User: How does my starting antibody Fv sit on its target, a SnoaL-like domain-containing protein?

Target: MTVTTTAAEVEFGLLYAEVQQFYSRQMQLFDSFEAEPWAQTFTEDAVFDVPTLPAPVVGRAALASNVRRNAEVHAGSGELLRHWLGMLDARQQSDGTVHTRSYALVYLTPRGGEPRVHRVCVMEDVLVPAPGGWQVAHRLVTRDDLP

Starting design: VH: QVQLQQSDAELVKPGASVKISCKASGYTFAVSTIHWAKQKPEQGLEWIGYIFPYSGISKYNEKFKGKATLTADKSSSTAYMQLNSLTSEDSAVYFCKRFTFKHWGQGTTLTVSS VL: DIQMTQSPASLSVSVGETVTITCRASENIYDNLAWYQQKQGKSPQLLVYAADKLADGVPSRFSGSGSGTQYSLKINSLQSEDFGSYYCQHNFYAPLTFGGGTRLEIK

Modelled complex:
């Protein structure tokens, strides 16, 4: 069987790999509380709408502040969090943006204890092109354990 | 440069609705939030809400839920705010602005008069 | 909701004086605070963002300071064009509330 790959199919394959690499790096930054590098993966006025916050956060500066606050709260707990993103669906738009939908599994491991699934989430993003890759302009997260 | 041009002043009767426009230029409208604020004469500013034009997702100050409806038209780079069931308490200047705080529309004066 | 308490509500001063305006947030906003100047009949204009960073083109006689819940705008050697109204606004998470404003008048 001969498979013919078009230029459009190659472009999509490269795009998909770029988006996967972007998220892999972004989640590792988030897990290690690297506030400023993580915030730089968002546009200046990005909207970050997640159920763990009292209201959506708007803006890169406030996003960095939230990571720093989480680092303060997490200090000394001994717990490790891992955000594992999978089942990525990426759809490029005619304006150059990429819509993504993925599942985020958040694993928690207490110090000296057993790892467990802490959260199961659906993450929906609008990605925009930026120097050196992608930035998130809008993130909506929903949690399976919430109504 | 970045500009936000709002529609002209409105004089309307109580109970009516009005739709204020905010036409943007000089930046990528679809993926940047538009925020709205209200200012009554000799009073301060109130934040109404924002819209993310690409998806149409909006968030409101609870005080304005049911009063204001935010929409956007990506093809014309124009954001809209509709105000319903108008009363004299809605008489004010309404501003659109970008999140970056630097770029404000010129304001639209709404007068609700019987 | 994060509430912003701004003081004073009004102030009568002379050209050349130094003025300080304050804003208190009801909770830590982590320096996510802006200051605006508004002239009669005009849109607000940004003076300071991120608590202490001057916007482009703003004279150095303006400065912002503070952290946590307490923030200030200082105007050194006041000029005639500085009279008008001043507002703070937080941008931490919605609703992005404004302070009540300060009217700065010529004595």
């Amino acid at each position: 069987m001969t498979v013919t790959t078009t230029a459009a199919e190659v472009e999509f394959g490269l795009l998909y790999a770029e988006v996967q690499q972007f998220y892999s790096r972004q989640m590792q930054l988030f897990d290690s509380f690297e506030a400023e590098p993580w915030a730089q993966t968002f546009t200046e006025d990005a909207v970050f709408d997640v159920p763990t916050l009292p209201a959506p956060v708007v803006g890169r500066a406030a996003l960095a502040s939230n990571v720093r606050r989480n680092a303060e709260v997490h200090a000394g707990s001994g717990e490790l969090l891992r955000h594992w993103l999978g089942m990525l669906d990426a759809r490029q738009q005619s304006d150059g943006t990429v819509h993504t939908r993925s599942y985020a599994l958040v694993y928690l491991t207490p110090r000296g204890g057993e790892p467990r699934v802490h959260r199961v989430c659906v993450m929906e993003d609008v990605l925009v092109p930026a120097p050196g890759g992608w930035q998130v302009a809008h993130r909506l997260v929903t949690r399976d354990d919430l109504p | 440069q970045v500009q936000l041009q709002q529609s002209d002043a409105e004089l309307v009767k109580p109970g009516a609705s009005v739709k204020i426009s905010c036409k943007a230029s000089g930046y990528t409208f679809a993926v940047s939030t538009i925020h709205w604020a209200k200012q009554k004469p000799e009073q301060g500013l109130e934040w109404i809400g924002y819209i993310f034009p690409y998806s149409g997702i909006s968030k409101y100050n609870e005080k304005f839920k049911g009063k204001a409806t935010l929409t956007a038209d990506k093809s014309s780079s124009t954001a809209y705010m509709q105000l319903n069931s108008l009363t004299s308490e809605d008489s004010a200047v309404y501003f659109c602005k970008r999140f970056t705080f630097k770029h404000w529309g010129q304001g639209t004066t709404l007068t609700v008069s019987s | 909701d994060i509430q912003m308490t701004q003081s004073p509500a009004s102030l009568s001063v002379s050209v050349g004086e130094t003025v300080t305006i304050t804003c208190r947030a009801s909770e830590n906003i982590y320096d996510n605070l802006a200051w605006y100047q508004q002239k009669q009949g005009k849109s607000p204009q940004l003076l300071v963002y991120a608590a202490d960073k001057l916007a482009d083109g703003v004279p150095s006689r303006f400065s912002g300071s503070g952290s946590g819940t307490q923030y200030s705008l200082k105007i050194n050697s006041l000029q005639s064009e500085d009279f008008g109204s001043y507002y703070c606004q937080h941008n931490f998470y919605a609703p992005l509330t404004f302070g009540g404003g300060t009217r700065l008048e010529i004595k």

Reply: All structures and binding changes here are computed, not measured in a lab. With each chain numbered sequentially, heavy-chain Y50, F52 and Y54 lie against target strands carrying V47, H99, V126 and H138, while heavy-chain S32 and T33 hydrogen-bond to target D45. The light chain covers the target's P54–V57 loop and A62–R69 helix.

User: Is a mutant with heavy-chain F to I at position 52, light-chain F to Q at 92 and light-chain Y to V at 93 worth pursuing?

Reply: No, it is predicted to bind far worse. These three rings originally touch the target's strand, helix and loop, respectively. The mutant has no reliable placement, so no single loss can be blamed.

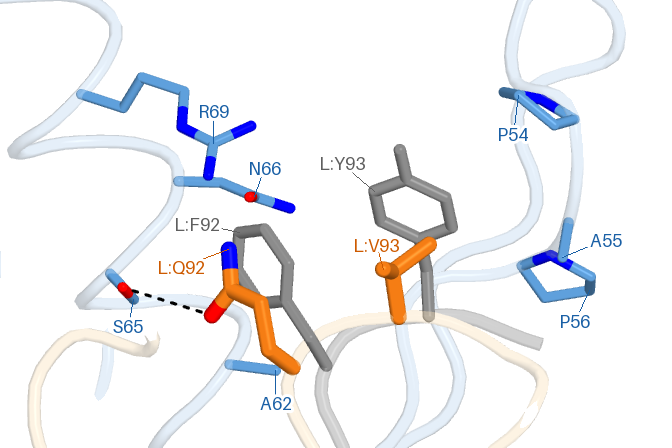
Light-chain F to Q at 92 and Y to V at 93 near target P54, A62 and N66, with old side chains gray, new ones orange and target residues blue. Only one of the repeated predictions is pictured each time, with dashes for its possible hydrogen bonds; the text goes by what most predictions agree on, which may be fewer bonds.

User: What is the expected effect of heavy-chain V to T at position 31 with light-chain A to V at 94?

Reply: Greatly enhanced binding is expected, making this the parent sequence. Heavy-chain T31 still rests on target V128. Light-chain V94 keeps the backbone hydrogen bond to target P56 and adds nonpolar packing there. Heavy-chain K59 gains a salt bridge to target D49, while light-chain F92 leaves target S65. Either change could be responsible.

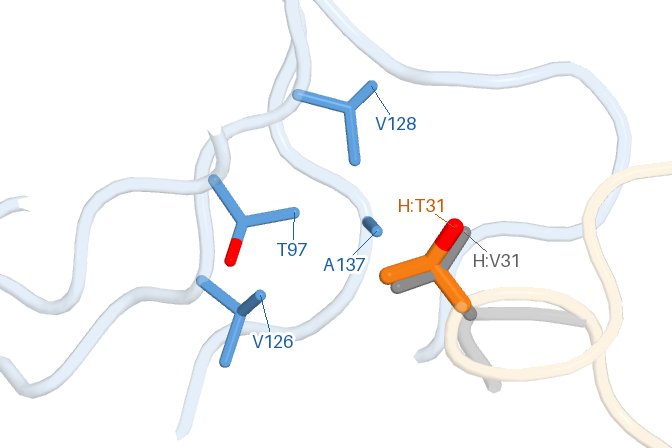
Heavy-chain V to T at 31 near target V128.

User: Does heavy-chain T to N at position 31 reduce affinity?

Reply: Yes, predicted affinity falls sharply. Both residues touch target V128, so contacts don't explain it. Perhaps the branched shape of T fits better than the more polar amide.

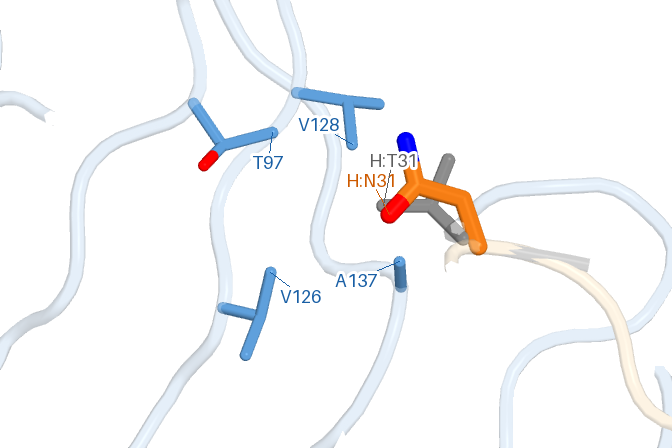
Heavy-chain T to N at 31 near target V128.

User: Is heavy-chain S to L at position 55 worth pursuing?

Reply: Yes, it is predicted to bind better and becomes the parent sequence. S55 has no consistent contact, whereas L55 reaches target V126 and H138, probably covering exposed nonpolar surface. Neighboring heavy-chain Y54 also gains packing and a hydrogen bond with target H99.

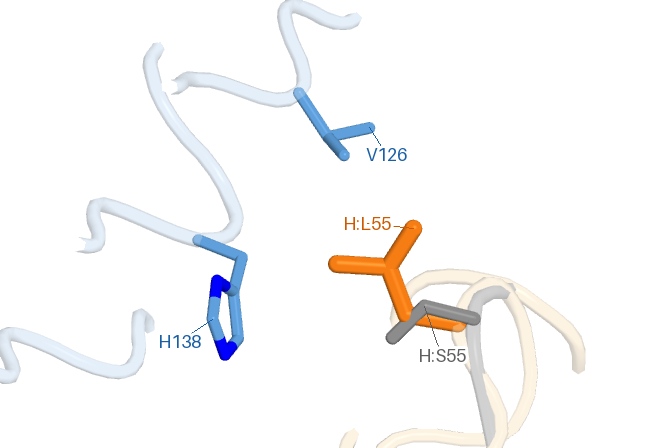
Heavy-chain S to L at 55 near target V126 and H138.

User: What about heavy-chain F to S at position 101, with light-chain N to Q at 91 and F to L at 92?

Reply: Little effect on binding is expected, so the parent sequence stays. Heavy-chain 101 makes no lasting contact either way, and light-chain 91 only grazes the target. Light-chain L92 gives up the ring's packing on target A62 and N66, apparently cheaply.

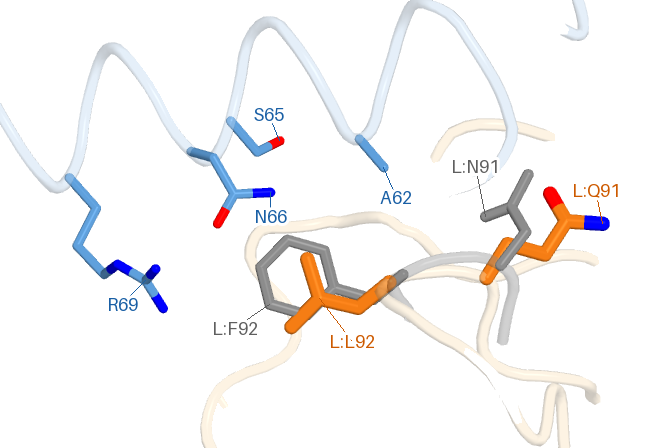
Light-chain N to Q at 91 and F to L at 92 near target A62 and N66.

User: Does heavy-chain L to D at position 55 with light-chain N to Y at 32 reduce affinity?

Reply: Yes, predicted affinity plunges, with no dependable binding position. Heavy-chain D55 puts charge where L covers target V126, and bulky light-chain Y32 replaces an amide that hydrogen-bonds to target S65 and the A62 backbone. Either could be damaging.

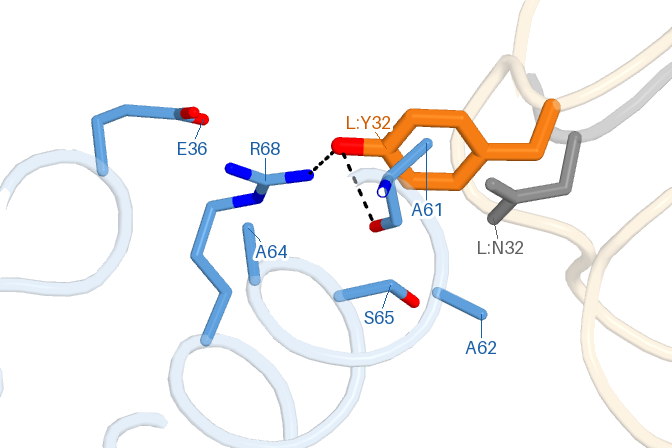
Light-chain N to Y at 32 near target A62 and S65.

User: Is it worth pursuing heavy-chain Y to E at position 54, I to D at 57 and T to S at 100?

Reply: Yes, predicted binding improves, and this becomes the parent sequence. Heavy-chain E54 keeps the hydrogen bonds to target T97 and H99, D57 turns a glancing contact with target H138 into a hydrogen bond, and S100 merely brushes target E44. Heavy-chain F52 gains packing on target V47. These interactions may outweigh the new acids' closeness to target D95 and D49, but this mutant cannot apportion credit.

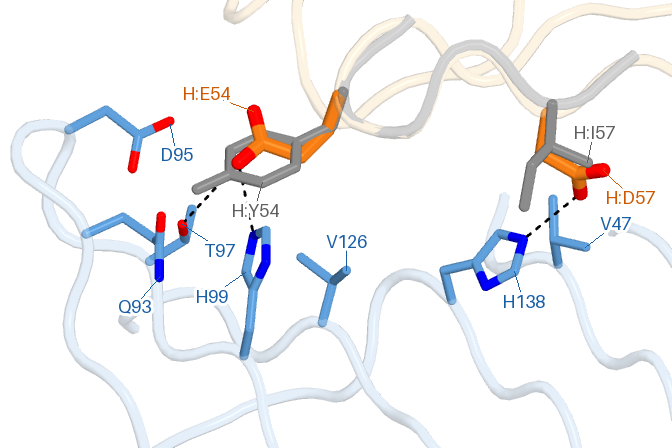
Heavy-chain Y to E at 54 and I to D at 57 near target T97, H99 and H138.

User: What should I expect from heavy-chain E to Y at position 54 with light-chain Y to F at 30?

Reply: Diminished binding is expected. Light-chain F30 keeps the packing on target S65 and R69. Heavy-chain Y54 still hydrogen-bonds to target T97 and H99, but heavy-chain F52 loses target V126, suggesting that the larger side chain disturbs its neighbor.

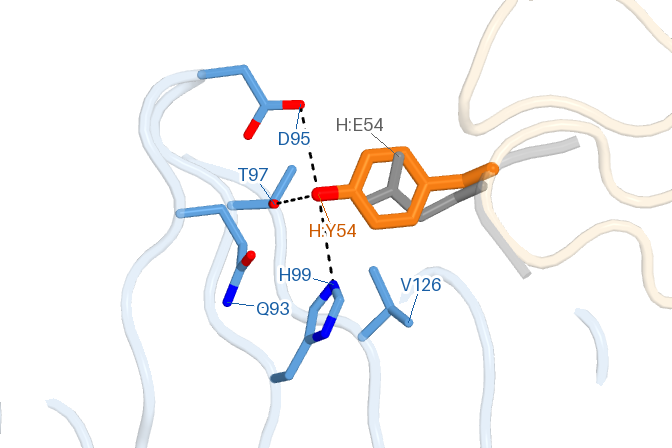
Heavy-chain E to Y at 54 near target D95, T97 and H99.

User: Does heavy-chain L to N at position 55 with light-chain Y to W at 30 reduce affinity?

Reply: No, predicted affinity seems steady, and the parent sequence stays. Heavy-chain N55 largely withdraws from target V126 and H138, while the broader light-chain W30 adds target R68 and E72. A loss and a gain may cancel.

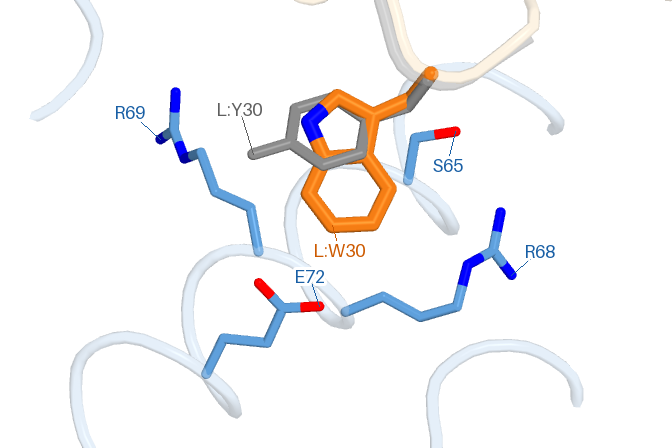
Light-chain Y to W at 30 near target S65, R68, R69 and E72.

User: Is heavy-chain T to Y at position 33 with F to Q at 52 worth pursuing?

Reply: No, it is predicted to bind much worse. Heavy-chain Y33 reaches target A46, V47 and H138, but keeps only its backbone hydrogen bond to target D45. Heavy-chain Q52 abandons the ring's packing on target V47, V126, A137 and H138, and heavy-chain E54 loses target T97 and V126. New light-chain contacts with target V58 apparently cannot compensate.

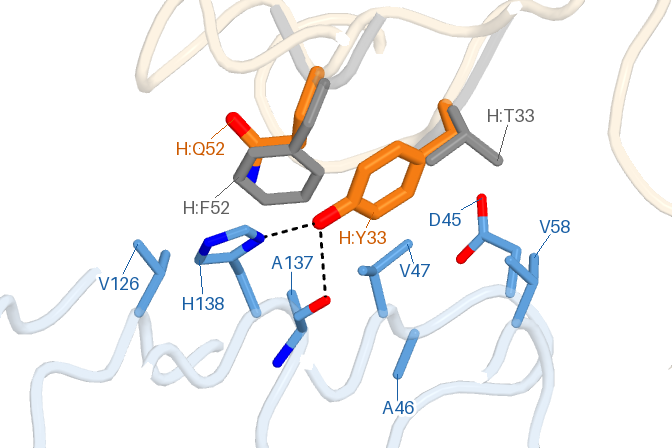
Heavy-chain T to Y at 33 and F to Q at 52 near target D45, V47 and H138.

User: What is the expected effect of heavy-chain D to R at position 57 with F to L at 99?

Reply: Essentially none is expected, so neither is kept. Heavy-chain R57 trades the hydrogen bond to target H138 for a salt bridge with D49 and packing on L140. Heavy-chain L99 holds target D45 and V58 but loses G59. Other losses, including heavy-chain F52 leaving target V47, may offset the better charge pairing.

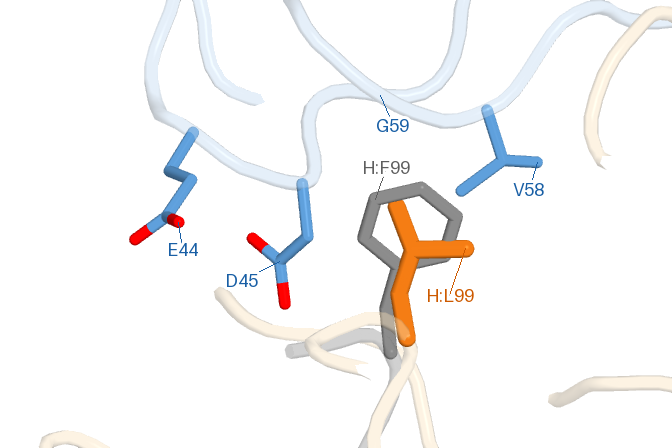
Heavy-chain F to L at 99 near target D45, V58 and G59.

User: Does light-chain F to L at position 92 alone reduce affinity?

Reply: No, predicted affinity holds, and the parent sequence stays. L92 only skims target A62, S65 and N66, where F92 lies snugly, so this ring appears dispensable.

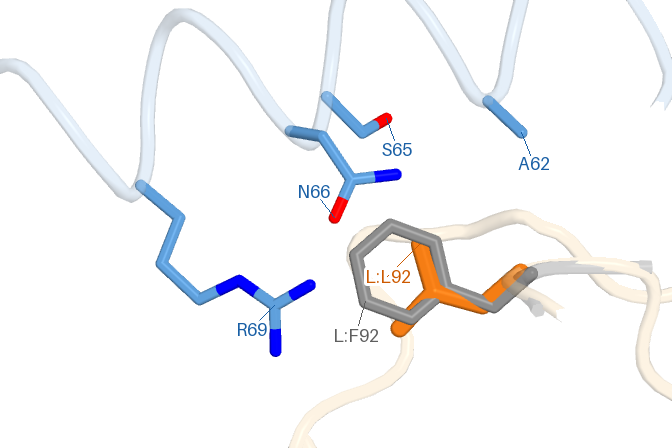
Light-chain F to L at 92 near target A62, S65 and N66.

User: Is heavy-chain S to R at position 32, F to L at 52 and S to N at 100 worth pursuing?

Reply: No, it is predicted to bind worse. Heavy-chain R32 turns a faint contact into a salt bridge with target D45, and N100 remains marginal. Heavy-chain L52 retains only target H138, losing V47, V126 and A137, which is the likeliest cost.

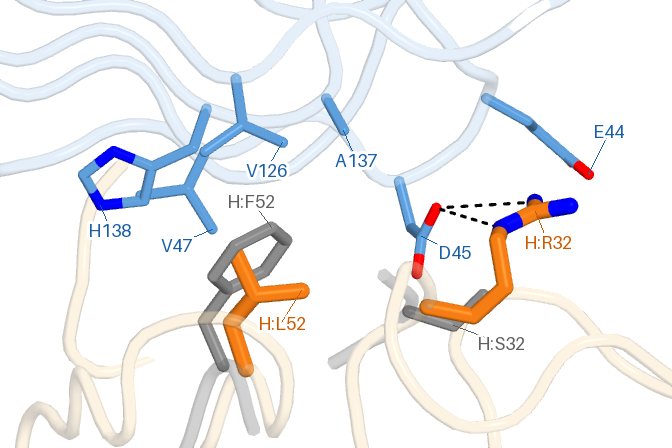
Heavy-chain S to R at 32 and F to L at 52 near target D45, V126 and H138.

User: What should I expect from heavy-chain Y to D at position 50 with D to A at 57?

Reply: Binding is expected to stay about level, so neither is kept. Heavy-chain D50 gives up packing on target V47 and V58. Heavy-chain A57 loses the hydrogen bond to target H138 but removes a like charge near D49. The contacts don't clearly explain this tolerance.

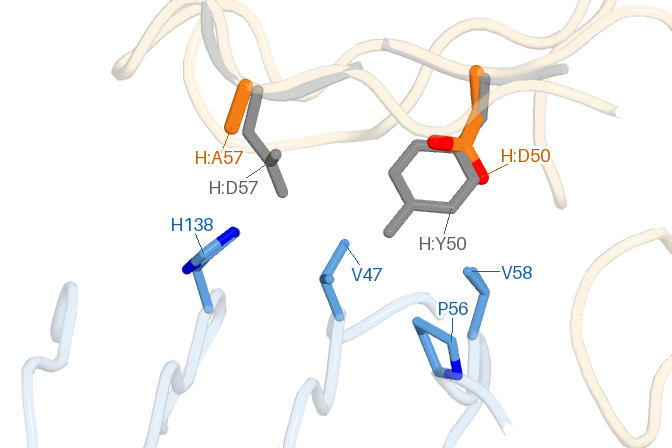
Heavy-chain Y to D at 50 and D to A at 57 near target V47, V58 and H138.

User: Does heavy-chain E to Y at position 54 with light-chain L to F at 96 reduce affinity?

Reply: Yes, predicted affinity decreases, although light-chain F96 newly reaches target V58. Heavy-chain Y54 preserves its hydrogen bonds, but heavy-chain F52 again loses target V126. Two weaker mutants sharing this reversal suggest that E suits the position better.

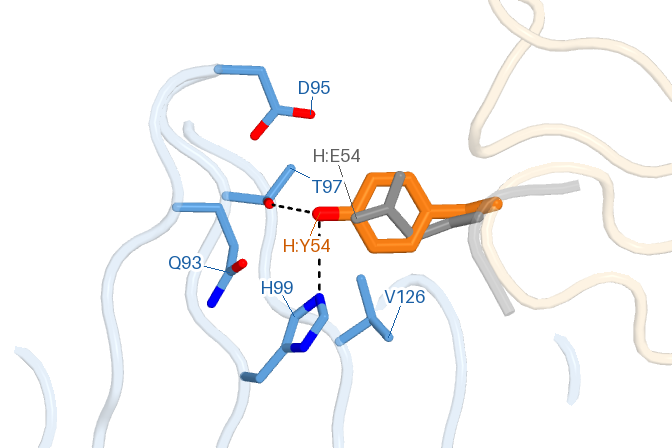
Heavy-chain E to Y at 54 near target D95, H99 and V126.

User: Is heavy-chain F to L at position 52 with light-chain V to T at 94 worth pursuing?

Reply: No, predicted binding is weaker. Heavy-chain L52 again holds only target H138. Light-chain T94 keeps the backbone bond to target P56 but swaps packing there for another hydrogen bond, and heavy-chain K59 loses its salt bridge to target D49. Both changes may contribute.

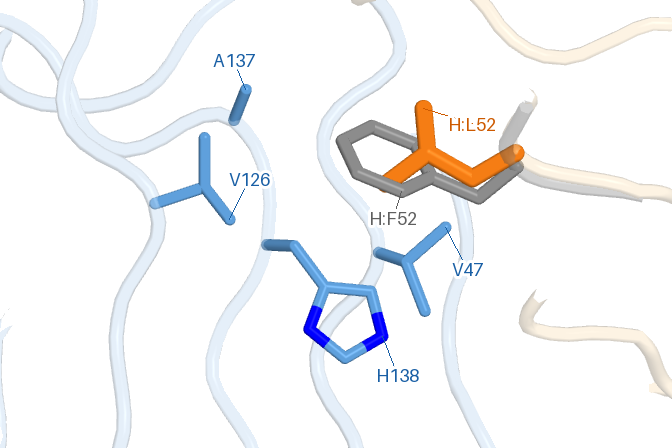
Heavy-chain F to L at 52 near target V47, V126, A137 and H138.

User: Which design is best overall, and what does this target want?

Reply: The current parent sequence, carrying heavy-chain T31, E54, L55, D57 and S100 with light-chain V94, has a confidently modelled interface and far better predicted binding than the start.

Final design: VH: QVQLQQSDAELVKPGASVKISCKASGYTFATSTIHWAKQKPEQGLEWIGYIFPELGDSKYNEKFKGKATLTADKSSSTAYMQLNSLTSEDSAVYFCKRFSFKHWGQGTTLTVSS VL: DIQMTQSPASLSVSVGETVTITCRASENIYDNLAWYQQKQGKSPQLLVYAADKLADGVPSRFSGSGSGTQYSLKINSLQSEDFGSYYCQHNFYVPLTFGGGTRLEIK

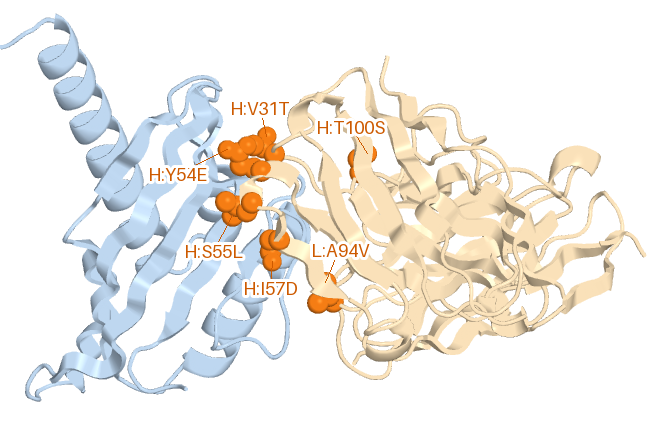
The final complex, with the target pale blue, the binder pale orange and changed side chains as orange spheres.

The predictions favor nonpolar cover on the target's strands: an aromatic F at heavy-chain 52, where every replacement comes in a weaker mutant, and L at 55 against target V126 and H138. Beside them, heavy-chain E54 hydrogen-bonds to target T97 and H99. Small, branched residues appear to suit heavy-chain 31 against target V128 and light-chain 94 against target P56. The best design also retains hydrogen bonds from heavy-chain T33 and light-chain N32, and the salt bridge from heavy-chain K59.

Heavy-chain 50, 57 and 99 and light-chain 92 look more forgiving. The predictions argue against N at heavy-chain 31 and, less directly, against Y at heavy-chain 54, charge at heavy-chain 55, bulk at light-chain 32, or trading the heavy-chain F52 ring for new contacts elsewhere.